The target is a CYTH domain-containing protein, and the binder is a small designed protein of 83 residues.

Target sequence: MKFVEADWDSELHGFRLDAGAYLAELPRLRPQLPPGARSFASDPEHYDIGGATRCVKDLELAGVHLAVDKSGGLVLEFAPNKWKHGSGLRITYSGVRHFSIEYEHSIDWMGVDTVLLDEILPAEDGGCLHEIVLTDASITVRCQDLEAVWGDTG

Starting binder: HSSKKLKATSYLVLFDKNGKILGKEEVPPELADKVIELLNEIVTGKAKYISPDLLESLQEFEKIIRKYPKAKRVRIQIDLTDQ

This is the structural model for those sequences.
């Protein structure tokens, strides 16, 4: 990530999570983002990790659906953490050009689920780059736009 | 135009502990799809057993990773490009 900090700190035996530098850049980044990404990144609850119901932290990955016809569609589904979130989150990406998931080779796949933080940056082609850091993995999507909707995912 | 079908190319990228790329290997699209299928089975809590087909795919995946004994991180990557 360029501005968001979501890194393991071995001295603290925990993750160092800080969106402060990203939030400082967001006024400059906003006009360069496509409309859906702009709306999602600009939600004042998005990085309010202290307990906001539309904060991305602590959501649990619940689905990854890449369009079988290779049309550039992708859907990520996130379940709520019931003691924090009011609902899940569904992110629908369009015009996808890159999807990746990166993880430690020896991870227990049963532990890949919890969102730490994410970052949305403008791309040179007028789209966006979305990076999502999970406890044991990271997801990267380059797309033309995204639409994030809070609600039941099923 | 770009809403039409795209060419999908799938890769397995191997990294050392410092994030240096050790290798980047193109993999069959069906192998990448099987790893995504496994991830979905795990996160939905439906992974009760590994089917023979999924096990074969995991063995092919592991065979590639073993080429890179220093690998610490793995990326499954799908690039969609205009034809």
């Amino acid at each position: 990530m360029k501005f968001v900090e979501a890194d393991w700190d071995s001295e603290l035996h925990g993750f160092r999570l800080d969106a402060g530098a990203y939030l400082a850049e967001l006024p400059r980044l906003r006009p360069q983002l496509p409309p859906g990404a702009r709306s999602f990144a600009s939600d004042p609850e998005h990085y309010d990790i202290g307990g906001a119901t539309r904060c991305v932290k602590d959501l649990e990955l619940a689905g990854v659906h890449l369009a079988v016809d290779k049309s550039g569609g992708l859907v990520l589904e996130f379940a709520p953490n019931k003691w924090k979130h009011g609902s899940g989150l569904r992110i629908t990406y369009s015009g996808v050009r890159h999807f990746s998931i990166e993880y430690e080779h020896s991870i227990d796949w049963m532990g890949v689920d919890t969102v730490l933080l994410d970052e949305i940056l403008p791309a040179e082609d007028g789209g966006c780059l979305h990076e999502i850091v999970l406890t044991d993995a990271s997801i990267t999507v380059r797309c033309q736009d995204l639409e994030a909707v809070w609600g039941d995912t099923g | 135009h770009s809403s039409k079908k795209l060419k999908a190319t799938s890769y397995l990228v191997l990294f050392d502990k410092n994030g240096k790329i050790l290798g980047k290997e193109e993999v069959p699209p069906e192998l990448a799809d099987k790893v995504i299928e496994l991830l979905n089975e795990i996160v939905t809590g439906k992974a009760k057993y590994i089917s023979p087909d999924l096990l074969e795919s995991l063995q092919e995946f592991e065979k590639i990773i073993r080429k890179y004994p220093k690998a610490k991180r793995v990326r499954i990557q799908i690039d969609l490009t205009d034809q």

Every structure and every outcome below came from a structure prediction model; none of it was measured in a lab, so whether any of these designs really binds is unknown.

The first variant carried two mutations, Ser2 to Asn and Ile65 to Val. Ser2, in a loop near the binder's start, had no steady contact with the target. Ile65, in the second helix, rested against the target's His105. Computed Ser2 to Asn with Ile65 to Val vs. the starting design; predicted outcome flat for binding. Asn2 still found no partner, and Val65 still lay against His105. Valine is only slightly smaller than isoleucine and just as greasy, which probably explains how little changed. The starting design stayed the incumbent.

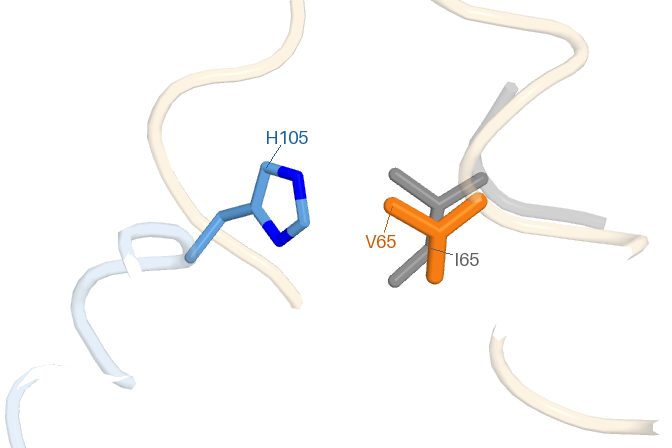
Close-up of Ile65 to Val, with the old side chain in gray, the new one in orange and the target's His105 in blue. The close-ups each come from a single predicted structure, whose polar contacts are dashed; the description keeps to bonds found in a majority of the models.

Next came three mutations in the binder's third strand: Val74 to Trp, Ile76 to Trp and Asp79 to Thr. Val74 lay against the target's Tyr103 and His105, and Ile76 against Ile101 and Tyr103. Both also paired backbone to backbone with the target, at Tyr103 and Ile101. Asp79 hydrogen-bonded to His98. Val74 to Trp, Ile76 to Trp and Asp79 to Thr, predicted call: worse. The backbone pairing survived, but Trp74 now leaned on Tyr103, Ile107 and Trp109, Trp76 kept only Ile101, and Thr79 lost the hydrogen bond. Several helix contacts disappeared too. The two much larger side chains may have been hard to fit here, though the trial can't separate them from the loss at 79. The incumbent stood.

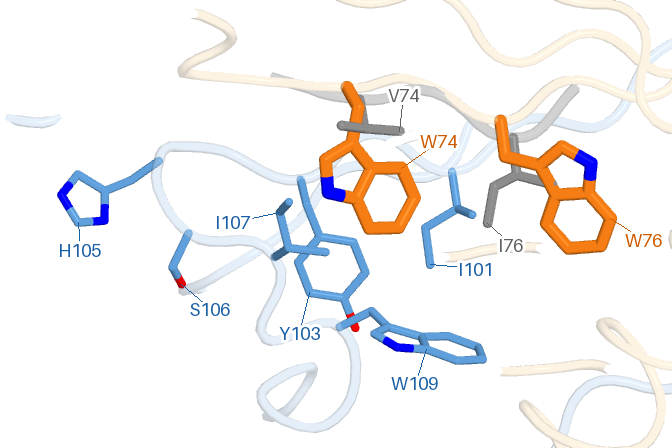
Close-up of Val74 to Trp and Ile76 to Trp, with the target's Ile101, Tyr103, His105, Ser106, Ile107 and Trp109.

The third variant combined Lys4 to Leu, Thr44 to Phe and Arg75 to Asn. Lys4 grazed the target's Lys70 and Ser71, and Thr44, on the first helix, just reached Ala62. Arg75, on the third strand, formed a salt bridge with Glu102 and also lay against Ser100. For this variant, the predicted binding affinity declined. Phe44 gained a good deal of contact, touching Leu61, Ala62, Gly63 and Val64, while Leu4 touched nothing steadily. Asn75 kept a hydrogen bond to Glu102 but, being uncharged, could not form the salt bridge, a plausible part of the loss. None of the three was carried forward.

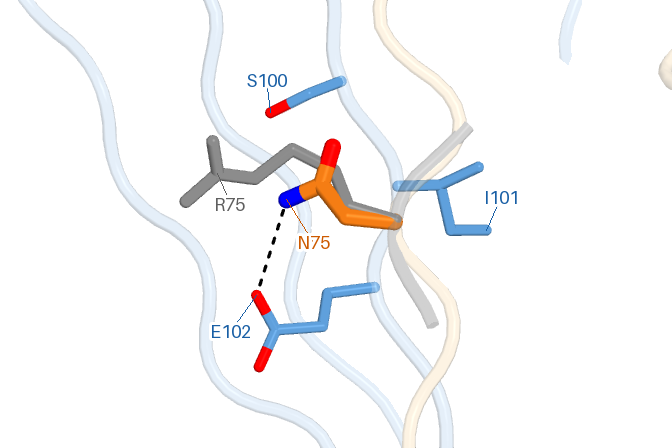
Close-up of Arg75 to Asn, with the target's Ser100, Ile101 and Glu102.

Three strand positions changed next: Arg75 to Val, Ile76 to Lys and Ile78 to Met. Arg75 and Ile76 had the roles already described. Ile78 rested against the target's Leu66 and paired through its backbone with Phe99. When the three mutations were introduced into the incumbent, predicted binding to the target declined sharply. The model could not settle on a reliable placement for this variant, so there are no new contacts to interpret. One likely factor is charge: the arginine facing Glu102 was gone, and a lysine had replaced a greasy residue beside Ile101. The incumbent was kept.

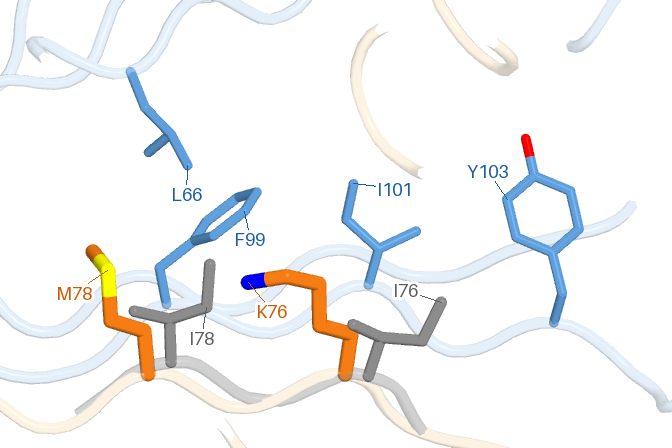
Close-up of Ile76 to Lys and Ile78 to Met, with the target's Leu66, Phe99, Ile101 and Tyr103.

The next variant stayed on the first helix, with Leu39 to Ile and Val43 to Leu. Leu39 lay against the target's Trp109, and Val43 against Leu61 and Ala62. Computed Leu39 to Ile with Val43 to Leu vs. the incumbent; predicted outcome positive for binding. Ile39 held on to Trp109, while Leu43 kept its two neighbors and reached Trp109 as well. The extra bulk of leucine over valine may have helped to cover that large aromatic ring, although the two mutations were not tested apart. Both were carried forward in a new incumbent.

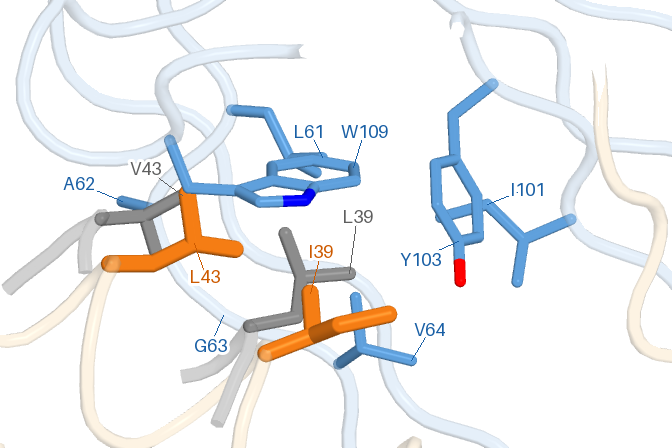
Close-up of Val43 to Leu and Leu39 to Ile, with the target's Leu61, Ala62, Gly63, Val64, Ile101, Tyr103 and Trp109.

On that background came Asn40 to Gln, Arg73 to Lys and Leu80 to Arg. Asn40, on the first helix, used its side chain to hydrogen-bond to the backbone of the target's Val64. Arg73, on the third strand, made salt bridges with Glu102 and Glu104. Leu80, near the strand's end, lay against Val96 and Arg97 and paired with Arg97 through its backbone. Asn40 to Gln, Arg73 to Lys and Leu80 to Arg, predicted call: worse. Gln40 preserved its hydrogen bond, but Lys73 kept only the salt bridge with Glu104. Arg80 hydrogen-bonded to the backbone of Lys70 and Val96, yet it also put a positive charge beside the target's own Arg97, which may have counted against it. The incumbent stayed.

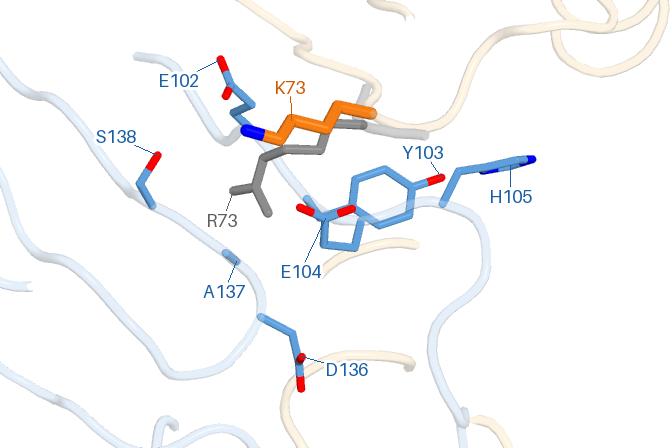
Close-up of Arg73 to Lys, with the target's Glu102, Tyr103, Glu104, His105, Asp136, Ala137 and Ser138.

Another trio followed: Leu43 to Phe, Ala71 to Met and Ile76 to Val. Leu43 was touching the target's Leu61, Ala62 and Trp109, Ala71 grazed His105 from a loop, and Ile76 lay against Ile101 and Tyr103. For this variant, the predicted binding affinity declined. Phe43 kept Leu61 but swapped Ala62 and Trp109 for Asp113. Met71 made fuller contact with His105, whereas Val76 kept its backbone pairing and lost its side-chain contacts. Valine's smaller size may account for that last change, but the drop can't be pinned on any one mutation. All three were set aside.

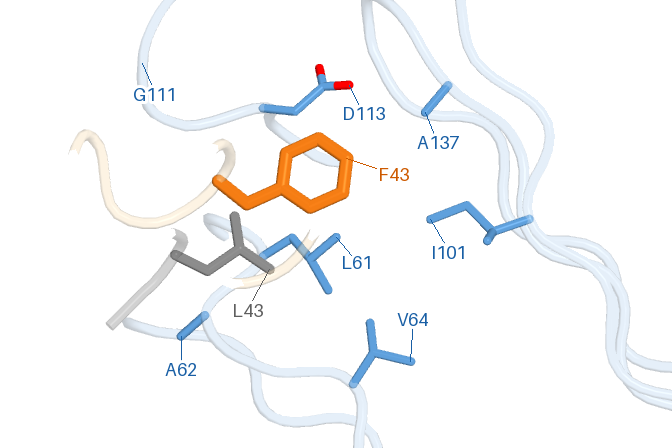
Close-up of Leu43 to Phe, with the target's Leu61, Ala62, Val64, Ile101, Gly111, Asp113 and Ala137.

The next variant had Leu14 to Met, Ile39 to Leu and Leu80 to Tyr. Leu14, on the first strand, had no steady contact with the target; Ile39 lay against Trp109, and Leu80 against Val96 and Arg97. When these were introduced into the incumbent, predicted binding to the target held steady. Met14 remained without a partner, and Leu39 stayed on Trp109. Tyr80 kept the old contacts and added Gly72, while contacts from Leu6 and Ile36 elsewhere in the binder were lost. Tyrosine is larger than leucine, which probably explains the wider reach. The incumbent was unchanged.

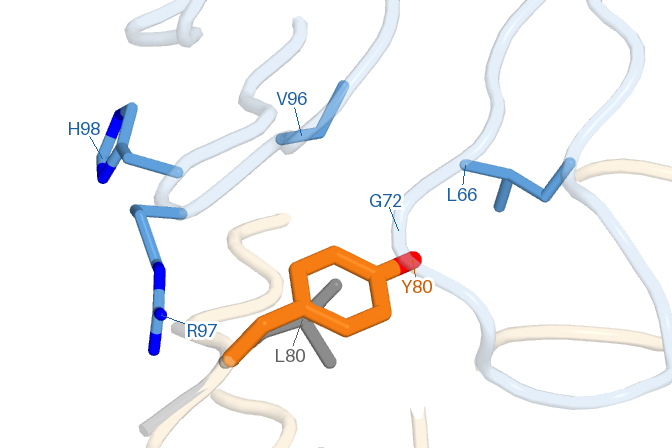
Close-up of Leu80 to Tyr, with the target's Leu66, Gly72, Val96, Arg97 and His98.

Three more positions were then altered: Ile36 to Leu, Ile42 to Thr and Ile78 to Leu. Ile36, on the first helix, rested on the target's Phe99. Ile42, on the same helix, lay against Trp109 and Met110, and Ile78 touched Leu66 while its backbone paired with Phe99. Computed Ile36 to Leu, Ile42 to Thr and Ile78 to Leu vs. the incumbent; predicted outcome flat for binding. Leu36 added Leu66 to its contacts, and the other two kept theirs. At 36 and 78, one greasy side chain replaced another of the same size, so a small effect makes sense. None was carried forward.

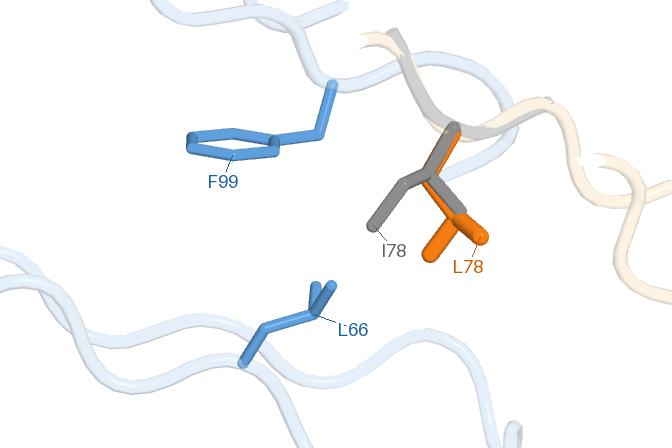
Close-up of Ile78 to Leu, with the target's Leu66 and Phe99.

Then came Ile39 to Arg, Arg73 to Gln and Ile76 to Thr. In the incumbent, Ile39 covered the target's Trp109, Arg73 bridged Glu102 and Glu104, and Ile76 sat against Ile101 and Tyr103. Ile39 to Arg, Arg73 to Gln and Ile76 to Thr, predicted call: much worse. The model gave no trustworthy placement, so the new contacts are unknown. Glutamine has no charge to offer the two glutamates, which may be part of the problem, but two greasy residues were lost at the same time. The incumbent held.

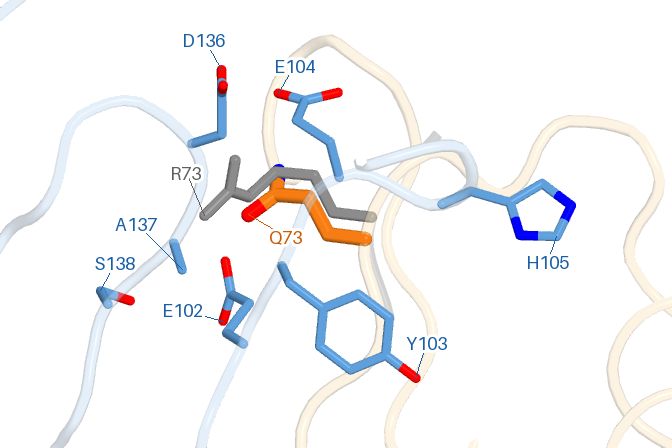
Close-up of Arg73 to Gln, with the variant laid onto the earlier design's pose and the target's Glu102, Tyr103, Glu104, His105, Asp136, Ala137 and Ser138.

Two of those positions changed again, this time as Arg73 to Glu and Ile76 to Leu. The starting roles were the same: Arg73 with the two glutamates, Ile76 with Ile101 and Tyr103. For this variant, the predicted binding affinity declined steeply. The binder was placed differently on the target: Glu73 had no steady contact, and residue 76 now paired with and rested against Leu66. A negative charge facing Glu102 and Glu104 would be repelled, a likely reason for the shift, though the change at 76 may have contributed. Neither mutation was kept.

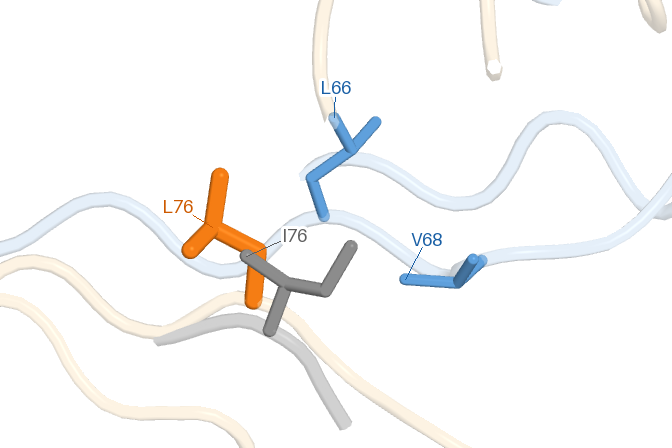
Close-up of Ile76 to Leu, with the old binder laid onto the new pose and the target's Leu66 and Val68.

The following variant brought together Thr44 to Gln, Phe61 to His and Leu80 to Tyr. Thr44 grazed the target's Ala62, and Phe61, on the second helix, grazed Tyr103. Leu80 was on Val96 and Arg97, as before. When the three were introduced into the incumbent, predicted binding to the target improved. Gln44 brushed Ala62, Gly63 and His65. His61 now lay against Tyr103 and hydrogen-bonded to it, and Tyr80 again added Gly72. The polar histidine could make a bond that phenylalanine's side chain could not, a plausible contribution, but the three were never separated. All of them joined the new incumbent.

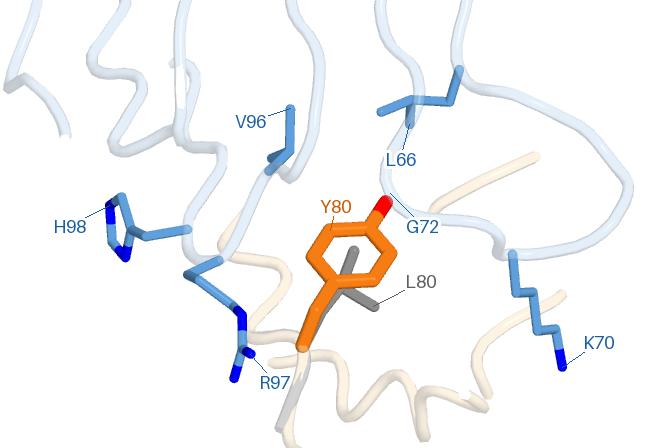
Close-up of Leu80 to Tyr, with the target's Leu66, Lys70, Gly72, Val96, Arg97 and His98.

Next were Ile39 to Ser and Asp79 to Lys. Ile39 lay against the target's Trp109, and Asp79 hydrogen-bonded to His98. Computed Ile39 to Ser with Asp79 to Lys vs. the incumbent; predicted outcome negative for binding. Ser39 still touched Trp109, but nearby Ile42 no longer did. Lys79 lost the hydrogen bond and only skimmed Arg97. A small polar serine offers less greasy surface to Trp109, which may have hurt, as may the change at 79. The incumbent remained.

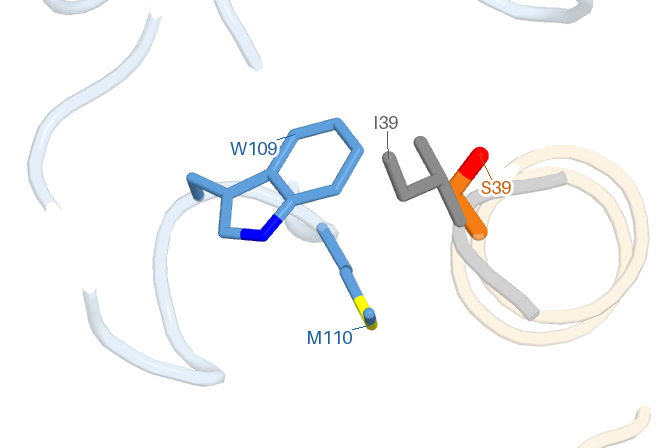
Close-up of Ile39 to Ser, with the target's Trp109 and Met110.

A further variant had Lys20 to Asn, Ile39 to Leu and Arg75 to Lys. Lys20 sat in a loop without steady contact, Ile39 was on the target's Trp109, and Arg75 was in its salt bridge with Glu102. Lys20 to Asn, Ile39 to Leu and Arg75 to Lys, predicted call: no difference. Asn20 stayed free, and Leu39 kept Trp109. Lys75 still rested on Ser100 and Glu102, though without a clear salt bridge. It did keep the positive charge beside Glu102, which may be why the swap was tolerated. The incumbent was retained.

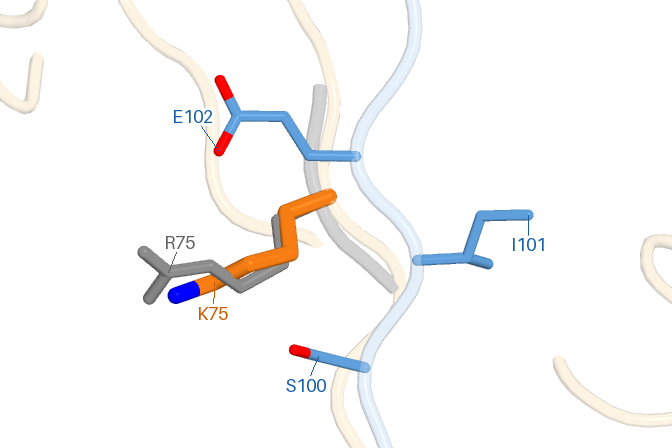
Close-up of Arg75 to Lys, with the target's Ser100, Ile101 and Glu102.

Two helix positions were then revisited together, Ile36 to Leu and Ile65 to Val. In this incumbent Ile36 touched the target's Val64, and Ile65 touched His105. For this variant, the predicted binding affinity held steady. Leu36 moved its contact to Leu66 and Phe99, Val65 stayed on His105, and the binder's Glu62 picked up a hydrogen bond to His105. Both replacements kept the greasy character of the originals, which fits the small effect. Neither was carried forward.

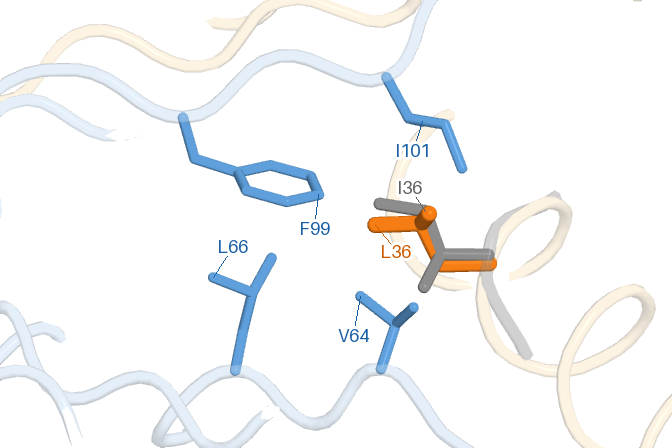
Close-up of Ile36 to Leu, with the target's Val64, Leu66, Phe99 and Ile101.

The third strand was altered again with Arg73 to Asn, Tyr80 to Arg and Asp82 to Gly. Arg73 made a salt bridge with the target's Glu102, Tyr80 lay against Gly72, Val96 and Arg97, and Asp82, near the binder's end, made a salt bridge with Arg97. When these were introduced into the incumbent, predicted binding to the target declined sharply. Asn73 managed a hydrogen bond to Glu102, and Arg80 made one to the backbone of Asp69, but Gly82 barely met Arg97. Around Arg97 the binder had lost a negative charge and gained a positive one, a likely source of trouble. The incumbent was kept.

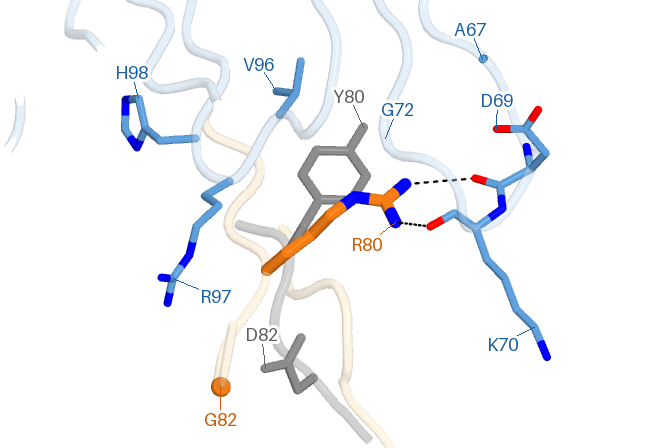
Close-up of Tyr80 to Arg and Asp82 to Gly, with the target's Ala67, Asp69, Lys70, Gly72, Val96, Arg97 and His98.

Greasy replacements came next on the same strand: Val74 to Ile, Arg75 to Leu and Asp79 to Val. Val74 lay on the target's Tyr103 and His105, Arg75 bridged Glu102, and Asp79 hydrogen-bonded to His98. Computed Val74 to Ile, Arg75 to Leu and Asp79 to Val vs. the incumbent; predicted outcome negative for binding. Ile74 preserved its contacts. Leu75 still touched Ser100 and Glu102 but had no charge to pair with the glutamate, and Val79 lost its hydrogen bond. Those two losses offer a reasonable, though unseparated, explanation. The incumbent stood.

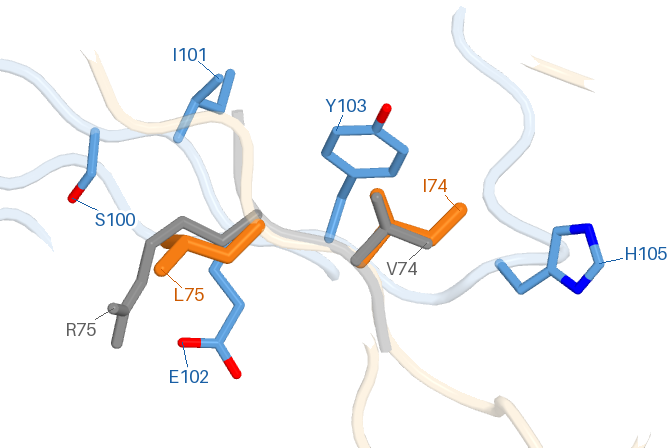
Close-up of Val74 to Ile and Arg75 to Leu, with the target's Ser100, Ile101, Glu102, Tyr103 and His105.

Another variant combined Ile76 to Ser, Tyr80 to Gln and Asp82 to Tyr. Ile76 sat against the target's Ile101 and Tyr103, Tyr80 against Gly72, Val96 and Arg97, and Asp82 was paired with Arg97. Ile76 to Ser, Tyr80 to Gln and Asp82 to Tyr, predicted call: much worse. Again the model found no dependable placement, so the contacts can't say which change mattered most. Losing the negative charge opposite Arg97 is one plausible cause. None of the three was adopted.

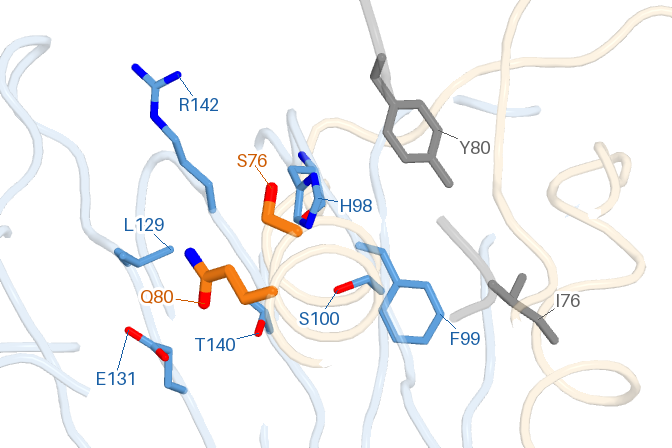
Close-up of Tyr80 to Gln and Ile76 to Ser, with the variant laid onto the earlier design's pose and the target's His98, Phe99, Ser100, Leu129, Glu131, Thr140 and Arg142.

The last variant paired Pro29 to Leu with Glu41 to Tyr, both on the first helix. Pro29 grazed the target's Lys70, and Glu41 had no steady contact. For this variant, the predicted binding affinity held steady. Leu29 lost its faint touch and Tyr41 gained nothing. With so little contact at either position before or after, a flat result is unsurprising. Neither was carried forward.

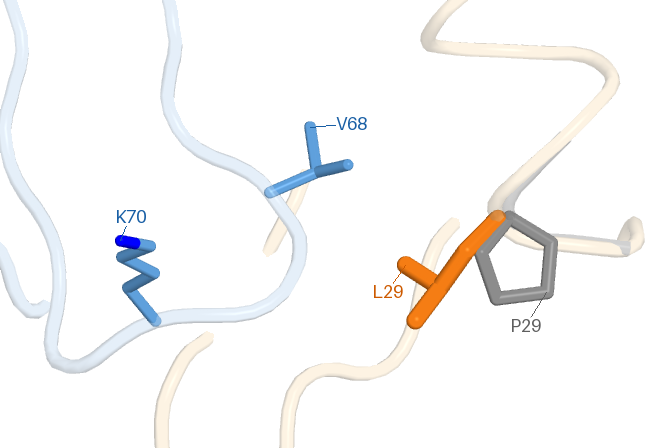
Close-up of Pro29 to Leu, with the target's Val68 and Lys70.

The overall best was therefore the incumbent carrying Leu39 to Ile, Val43 to Leu, Thr44 to Gln, Phe61 to His and Leu80 to Tyr. It was predicted to bind better than the starting design, with a confidently modelled interface.

Final binder: HSSKKLKATSYLVLFDKNGKILGKEEVPPELADKVIELINEILQGKAKYISPDLLESLQEHEKIIRKYPKAKRVRIQIDYTDQ

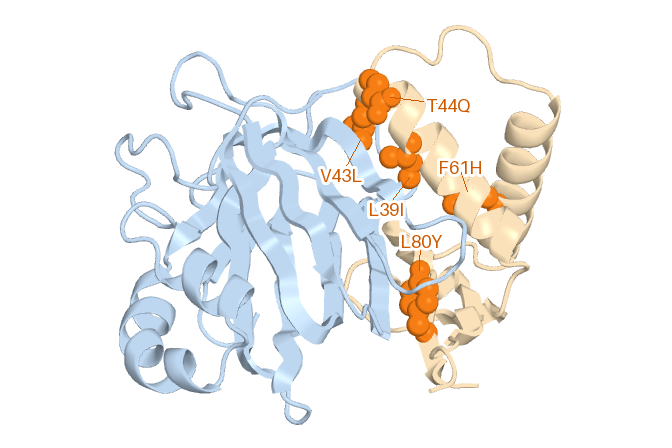
The whole final complex, with the target in pale blue, the binder in pale orange and the side chains that differ from the start as orange spheres.

What the predictions favor for this target is a binder strand that pairs with the target's 97 to 105 stretch, backed by a greasy helix. On the strand, positions 73 and 75 face Glu102 and Glu104 and call for positive charge. Arginine was kept at both; lysine was tolerated at 75, while its one trial at 73 came in a losing combination. Neutral replacements, and glutamate at 73, appeared only in variants that lost. Position 76, against Ile101 and Tyr103, is best left as isoleucine: all six replacements coincided with losses, though never alone.

Near the strand's end, Asp82 suits Arg97, and Asp79 suits His98; every variant that changed either one lost, always alongside other mutations. Tyrosine fits at 80, but arginine there is best avoided, since it twice accompanied a decline beside the positively charged Arg97. Tyrosine's own benefit is unproven, because it was neutral in one combination and part of a gain in another.

On the first helix, position 39 wants a greasy side chain against Trp109. Isoleucine and leucine looked interchangeable, while serine and arginine came with losses. Leucine at 43 looks like a good fit, and phenylalanine less so. Positions 36, 65 and 78 accepted close greasy swaps. His61, with its hydrogen bond to Tyr103, is promising but was never tested alone. Changes at positions that don't touch the target, such as 2, 14, 20 and 41, brought no predicted gain, so effort is better spent on the strand's charges and the helix's greasy face.